Engineer: The target is the dinitrogenase iron-molybdenum cofactor biosynthesis protein.

Target sequence: MRVCVATSGSGGMKDYVSPVFGRCPTFTVIDLEGSRIKNVTVMQNFASMLGGAGIQATQMIANSGCNVVIAGSFGPNSSQILSMTRMDVRLYPPMPVENAIDLFNRGMLQPIFAMPISPYYVR

Starting nanobody sequence: QVQLQESGGGLVQAGGSLRLTCALSERASNAIFVGWFRQPPGKEREFVASLYLPDGSTHYTDSVKGRFTISRDNAENTLYLQMNSLKTEDTAVYYCAAYKRDARNPYGFDEYWGQGTQVTVSS

Analyst: Every structure and binding effect we discuss is a computed prediction, not a measurement.

Engineer: With each chain numbered sequentially, the first step changes the binder's tyrosine 107 and phenylalanine 109, both in CDR3, to tryptophan. Is this a stronger or weaker binder than the start?

Analyst: Far stronger, by prediction, and it becomes the running best. The start has no reliable placement on the target. Now Trp107 makes a backbone-to-backbone hydrogen bond with target Phe74 and packs against it, Ser79, Leu82, Ile112 and Phe113. Trp109 covers target Leu91, Tyr92 and Pro93 and hydrogen-bonds to the Tyr92 backbone. Broader rings probably suit this largely nonpolar surface, though neither mutation can be credited alone.

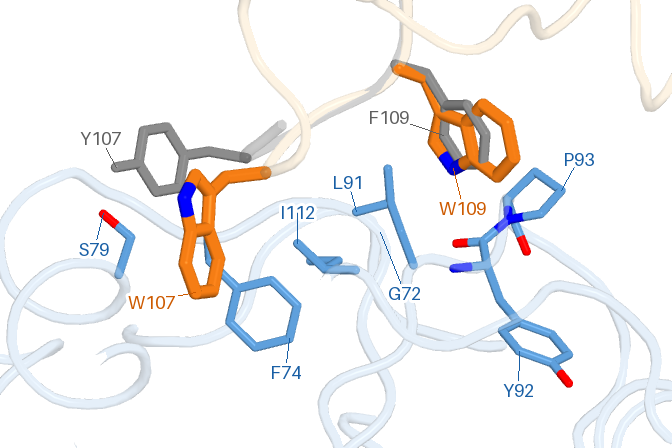
Tyrosine 107 and phenylalanine 109 to tryptophan, with old side chains gray, new ones orange, and target residues including Phe74, Leu91 and Tyr92 blue. Each close-up shows one of several predicted models, with close polar atoms joined by dashes; the text counts only contacts that most of the models share.

Engineer: Could tryptophan 107 to tyrosine, with tryptophan 109 to glycine, give the binder a tighter hold?

Analyst: No, the predicted hold is much looser. The tryptophans' contacts around target Phe74 and Tyr92 give way to an uncertain placement. Tyrosine is smaller and glycine has no side chain, so lost packing is the likely cause.

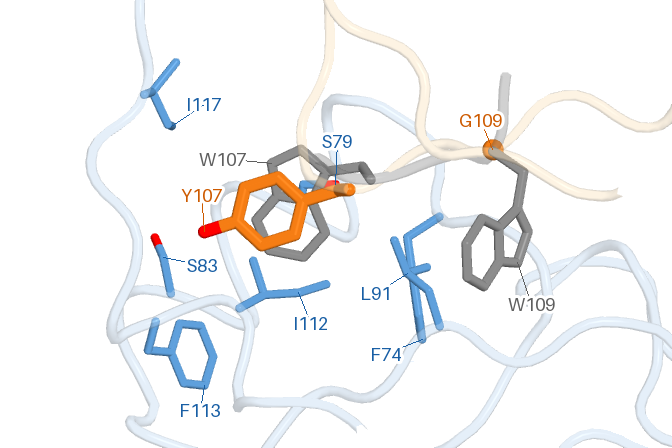
Tryptophan 107 to tyrosine and tryptophan 109 to glycine, near target Phe74, Leu91 and Phe113.

Engineer: With tyrosine 52 to arginine in CDR2 and glycine 108 to tryptophan in CDR3, does the binder still hold on as well?

Analyst: No, it is predicted to hold on far less well, with no dependable pose. In the running best, Tyr52 rests against target Leu103, Met108 and Leu109, while Gly108 grazes target Gly72, Ser73 and Leu91. A charge on that greasy patch could be responsible, as could bulk between the two tryptophans.

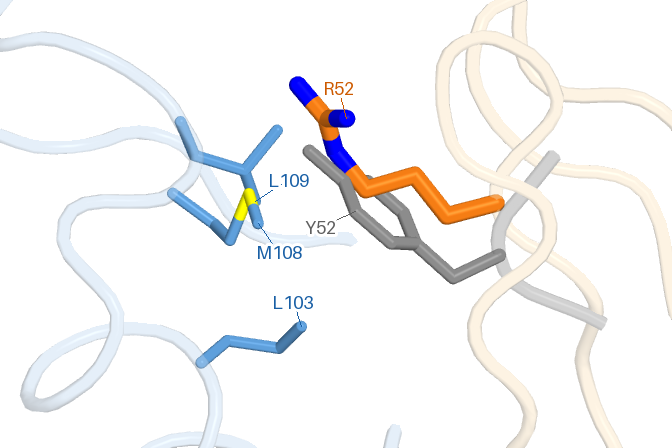
Tyrosine 52 to arginine, beside target Leu103, Met108 and Leu109.

Engineer: Does phenylalanine 33 to leucine in CDR1, with aspartate 55 to tryptophan in CDR2, weaken or strengthen the association?

Analyst: It weakens the computed association sharply. Phe33 normally sits against target Pro93, Met95, Leu103 and Leu109, and Asp55 forms a salt bridge with target Arg106. The variant gives up both ring and charge and cannot be placed reliably, so their effects remain entangled.

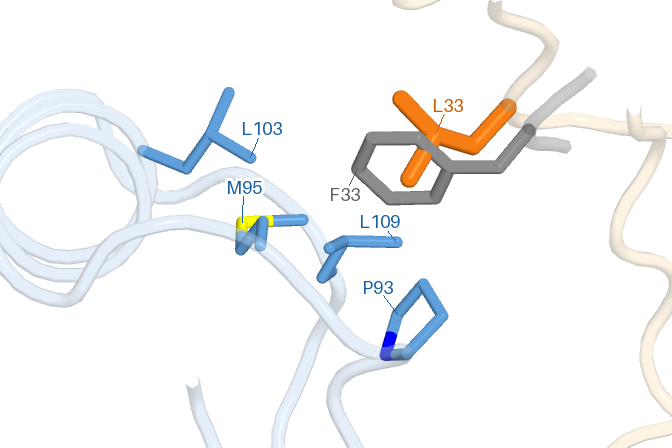
Phenylalanine 33 to leucine, among target Pro93, Met95, Leu103 and Leu109.

Engineer: Does tyrosine 99 to isoleucine, in CDR3, compromise binding relative to the running best?

Analyst: Yes, predicted binding suffers greatly. Tyr99 lies against target Pro93 and Pro94, and this mutation alone leaves no trustworthy pose. Aromatic faces stack well on proline rings, which suggests that a branched hydrophobic side chain is a poor substitute here.

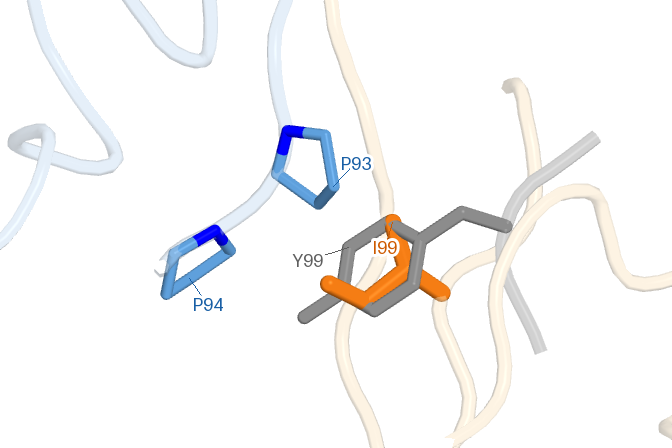
Tyrosine 99 to isoleucine, next to target Pro93 and Pro94.

Engineer: Take arginine 101 to isoleucine and tryptophan 109 to tyrosine, both in CDR3. Is that variant stronger or weaker than the running best?

Analyst: Much weaker in the prediction, and its position is uncertain. Arg101 only brushes target Leu91, Leu109 and Gln110, whereas Trp109 packs along target Leu91 to Pro93 and bonds to the backbone there. That makes the loss of tryptophan the likelier cause, without proving it.

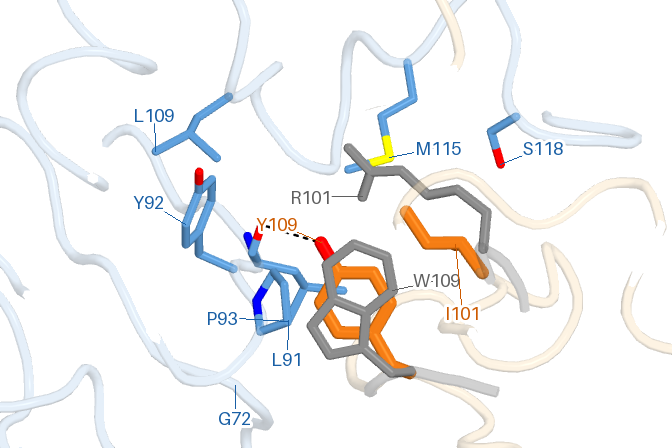
Tryptophan 109 to tyrosine and arginine 101 to isoleucine, with target Leu91, Tyr92, Pro93 and Leu109.

Engineer: Could changing both tryptophan 107 and tryptophan 109 to phenylalanine tighten the hold?

Analyst: No, the modelled hold is far looser. No convincing arrangement replaces the contacts around target Phe74 and Tyr92. Phenylalanine is smaller and lacks tryptophan's hydrogen-bonding ring NH, so aromatic character alone seems insufficient for this pair.

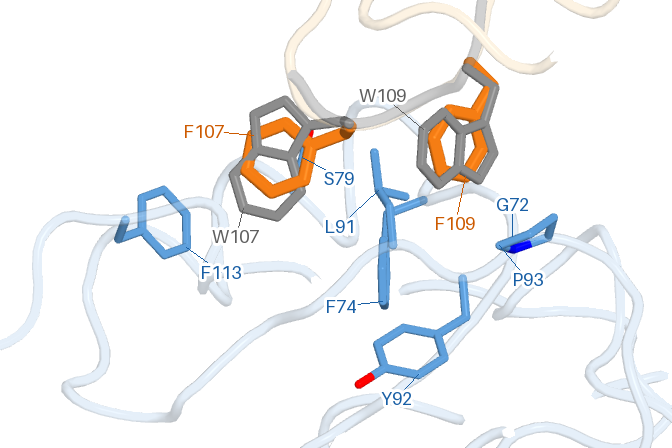
Tryptophans 107 and 109 to phenylalanine, near target Phe74, Leu91 and Tyr92.

Engineer: After tyrosine 99 to glutamine and arginine 101 to lysine, does the binder hold on as well as before?

Analyst: No, it is expected to hold on much less well, and no clear pose emerges. Lysine keeps the positive charge at a position only lightly touching the target. Glutamine removes the ring from target Pro93 and Pro94, which is probably the greater loss.

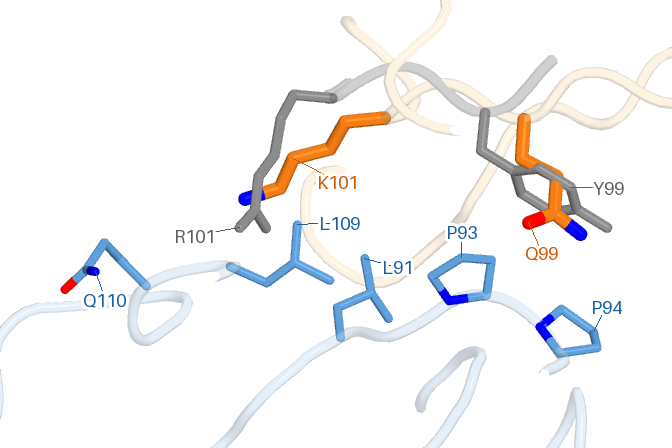
Tyrosine 99 to glutamine and arginine 101 to lysine, with target Leu91, Pro93 and Pro94.

Engineer: Does phenylalanine 33 to valine, with tyrosine 99 to aspartate, weaken or strengthen the association?

Analyst: It greatly weakens the predicted association, leaving the placement unresolved. Both original rings touch target Pro93. Valine may be too short to span the patch toward target Leu103, and aspartate would bring a charge against nonpolar prolines.

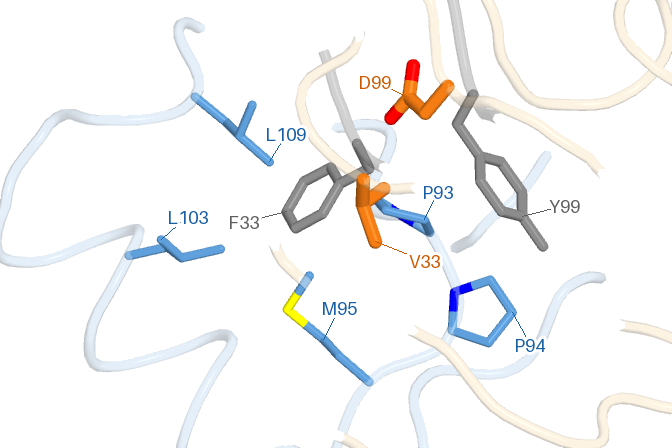
Phenylalanine 33 to valine and tyrosine 99 to aspartate, by target Pro93, Pro94, Met95 and Leu103.

Engineer: Does phenylalanine 33 to leucine compromise binding when paired with serine 57 to arginine in CDR2?

Analyst: Yes, severely, according to the prediction, and there is no credible pose. Ser57 hydrogen-bonds to target Arg106, so arginine could bring like charges together. Leucine also removes the ring beside target Pro93 and Met95, and either mutation could be to blame.

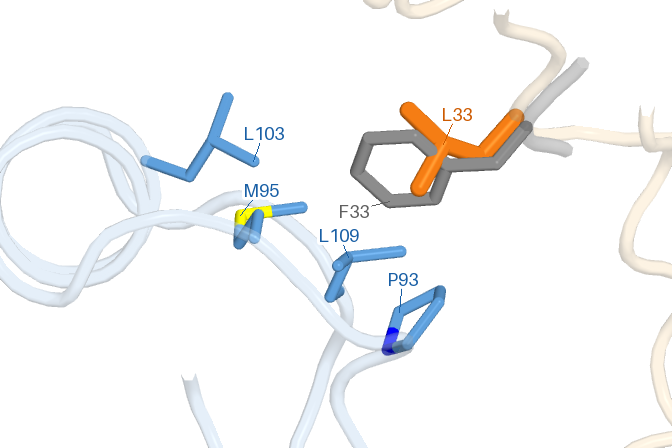
Phenylalanine 33 to leucine, facing target Pro93, Met95, Leu103 and Leu109.

Engineer: Is the variant with just aspartate 55 to leucine a stronger or weaker binder than the running best?

Analyst: Stronger, as modelled, so Leu55 joins the two tryptophans in the running best. The salt bridge to target Arg106 disappears, as does binder Ser57's hydrogen bond to it, and leucine packs against target Met108. Nonpolar contact with methionine may be worth more here than polar bonds that compete with water.

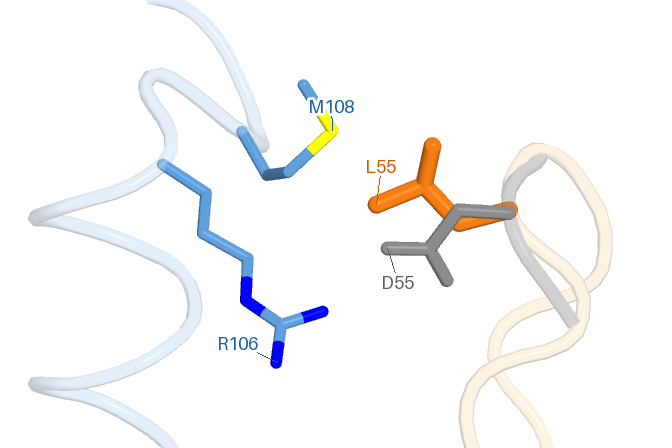
Aspartate 55 to leucine, beside target Arg106 and Met108.

Engineer: Could tyrosine 52 to phenylalanine, with tyrosine 99 to lysine, give that design a tighter hold?

Analyst: No, the computed hold is much looser, with no reliable pose. Position 52 keeps a ring for target Leu103, Met108 and Leu109 but loses its hydroxyl. Position 99 offers the target's prolines a flexible, charged chain in place of a ring. Either change may contribute.

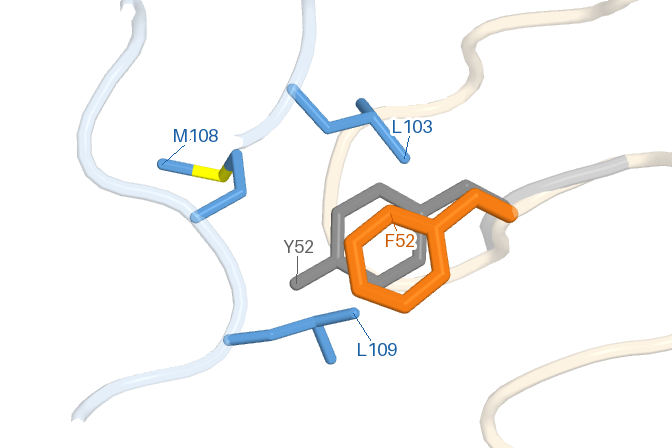
Tyrosine 52 to phenylalanine, with the variant laid onto the earlier design's pose, near target Leu103, Met108 and Leu109.

Engineer: With tyrosine 52 to tryptophan and tyrosine 99 to arginine, does it still hold on as well?

Analyst: No, far less well by prediction, and the placement is again doubtful. Tryptophan might crowd the patch around target Met108 where Tyr52 fits. However, arginine also removes the ring from target Pro93 and Pro94, so this step cannot judge position 52 separately.

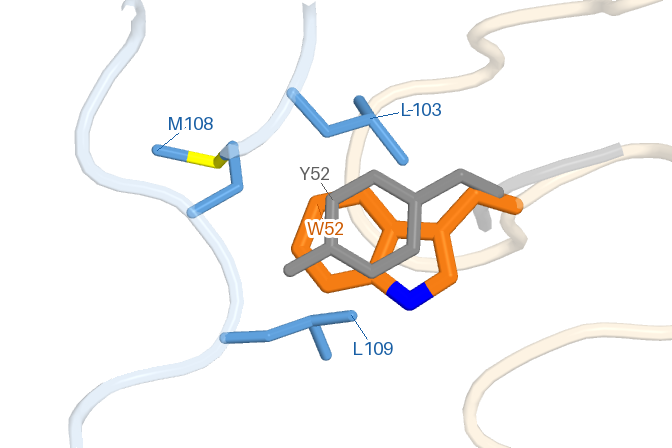
Tyrosine 52 to tryptophan, with the variant overlaid on the earlier design's pose, beside target Leu103, Met108 and Leu109.

Engineer: Does tryptophan 107 to phenylalanine, by itself, weaken or strengthen the association?

Analyst: It weakens the modelled association. Phenylalanine keeps the backbone hydrogen bond with target Phe74 and still packs against Phe74, Ser79, Ile112 and Phe113. It no longer reaches target Leu82 and Val89, suggesting that tryptophan's second ring fills this hydrophobic site more completely.

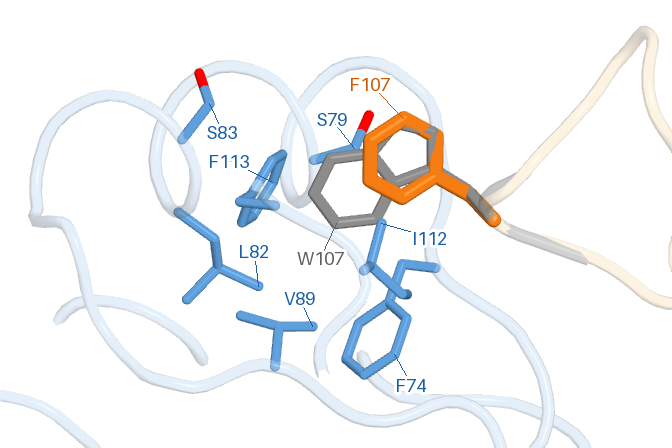
Tryptophan 107 to phenylalanine, among target Phe74, Leu82, Val89 and Phe113.

Engineer: Does phenylalanine 33 to tyrosine, with arginine 101 to valine, compromise binding?

Analyst: Yes, predicted binding is weaker, and the binder sits differently. Tyr33 keeps target Met95 and gains Pro96 but leaves Pro93, Leu103 and Leu109. Val101 packs against target Met108 and Leu109, whereas arginine only skimmed Leu91 and Leu109. The added hydroxyl may suit the nonpolar patch poorly, but two mutations and a different pose obscure the cause.

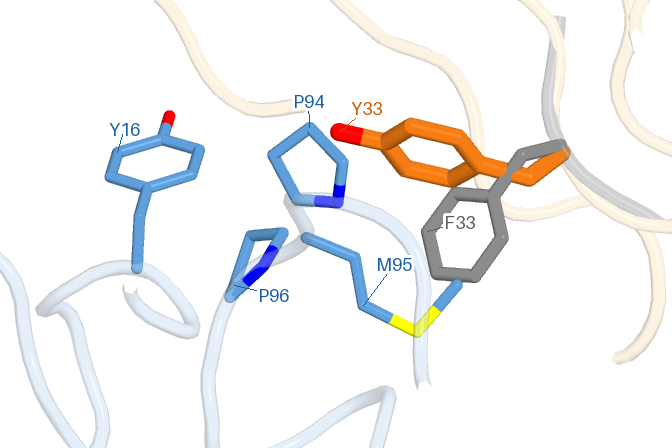
Phenylalanine 33 to tyrosine, with the old binder laid onto the new pose, near target Tyr16, Pro94, Met95 and Pro96.

Engineer: With serine 57 to threonine and tyrosine 99 to tryptophan, is the binder stronger or weaker than the running best?

Analyst: Far stronger in the prediction, and both mutations carry forward. Ser57 only grazed target Leu103, while Thr57 packs against it and Met108. Trp99 keeps target Pro93 and Pro94 and adds Met95. An extra methyl group and a wider ring plausibly improve nonpolar coverage, though neither is isolated.

The pose also shifts. Binder Phe33 gains target Tyr92, framework Phe37 trades target Pro94 for Met95, and framework Phe47 gains a backbone hydrogen bond to target Tyr16. Binder Thr61 loses its hydrogen bond to that tyrosine, and binder Tyr52 loses its packing against target Leu109.

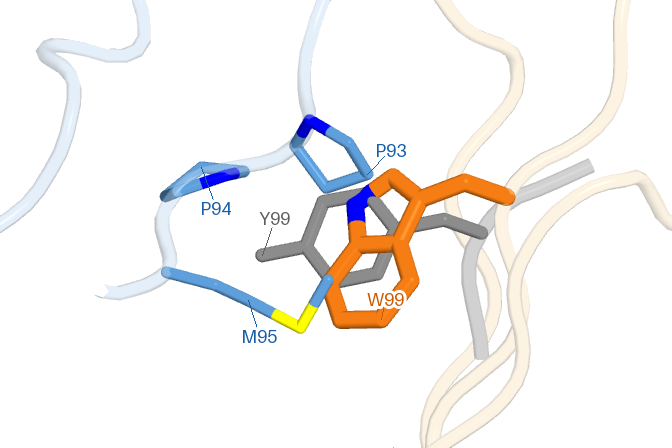
Tyrosine 99 to tryptophan, against target Pro93, Pro94 and Met95.

Engineer: Could phenylalanine 33 to threonine give a tighter hold?

Analyst: No, the expected hold is much looser. Phe33 spans target Tyr92, Pro93, Met95 and Leu103, while threonine retains only Pro93. Binder Phe47, Thr57 and Arg101 also lose their packing against target Met95, Met108 and Met115, respectively. The ring therefore appears to support the interface beyond its own contacts.

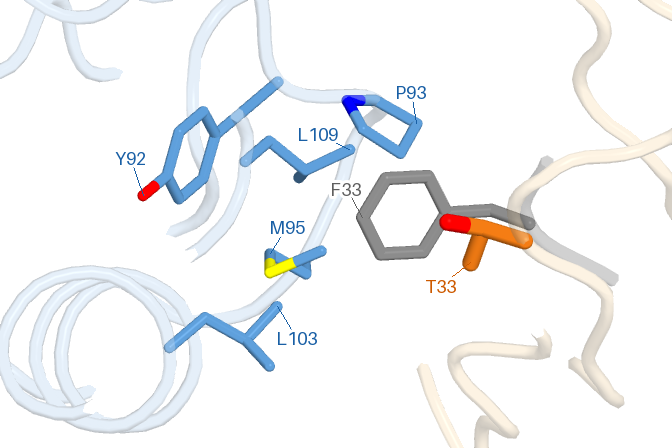
Phenylalanine 33 to threonine, with target Tyr92, Pro93, Met95 and Leu103.

Engineer: After proline 106 to leucine in CDR3, does the binder still hold on as well as before?

Analyst: No, it is predicted to hold on far less well. Its own contacts don't explain this: proline brushes target Leu91, Ile112 and Phe113, and leucine brushes Leu91, Ile112 and Met115. The pose shifts, however. Binder Tyr52 regains target Leu109, but binder Phe33 loses target Tyr92, and binder Phe37 and Phe47 lose target Met95. Proline's rigidity may help shape the loop.

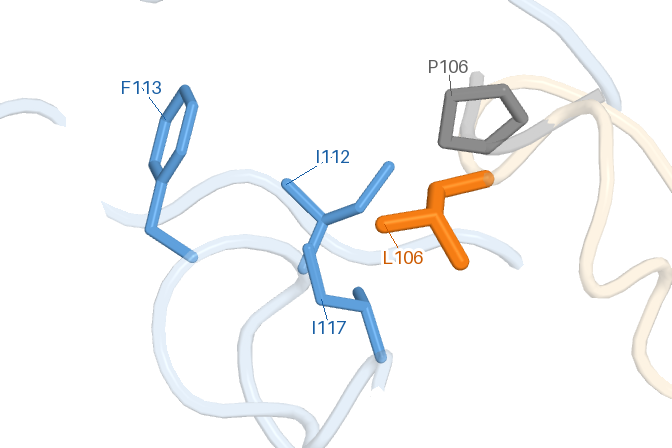
Proline 106 to leucine, near target Ile112, Phe113 and Ile117.

Engineer: Which design is best overall?

Analyst: The one combining aspartate 55 to leucine, serine 57 to threonine, and tyrosine 99, tyrosine 107 and phenylalanine 109 each to tryptophan. It is predicted to bind far better than the start, with a confidently modelled interface.

Final sequence: QVQLQESGGGLVQAGGSLRLTCALSERASNAIFVGWFRQPPGKEREFVASLYLPLGTTHYTDSVKGRFTISRDNAENTLYLQMNSLKTEDTAVYYCAAWKRDARNPWGWDEYWGQGTQVTVSS

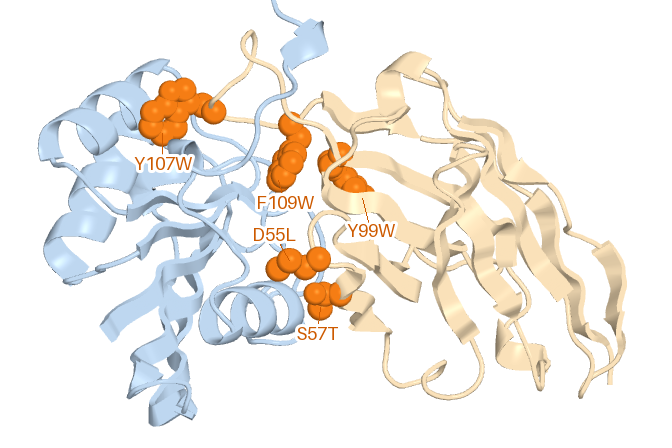
The whole final complex, with the target pale blue, the binder pale orange, and side chains that differ from the start as orange spheres.

Engineer: What does this target want from a binder?

Analyst: The predictions favor broad aromatic side chains on its nonpolar surface. That means tryptophan at binder position 107 beside target Phe74, at 109 along target Leu91 to Pro93, and at 99 over target Pro93 to Met95. They also favor phenylalanine at 33 and proline at 106.

In CDR2, they favor leucine at 55 and threonine at 57, alongside Tyr52, around target Leu103 and Met108. The evidence for Thr57, Trp99 and Trp109 comes from paired mutations. Binder Phe37 and Phe47 cover target Met95, binder His59 hydrogen-bonds to target Asp102, and binder Asp62 forms a salt bridge with target Lys14, though no step tests these.

The predictions argue against shrinking the rings at 33, 107 or 109, putting a nonaromatic residue at 99, or trading the proline for leucine. Arginine at 52 or 57 is also suspect, although each appears only alongside another mutation.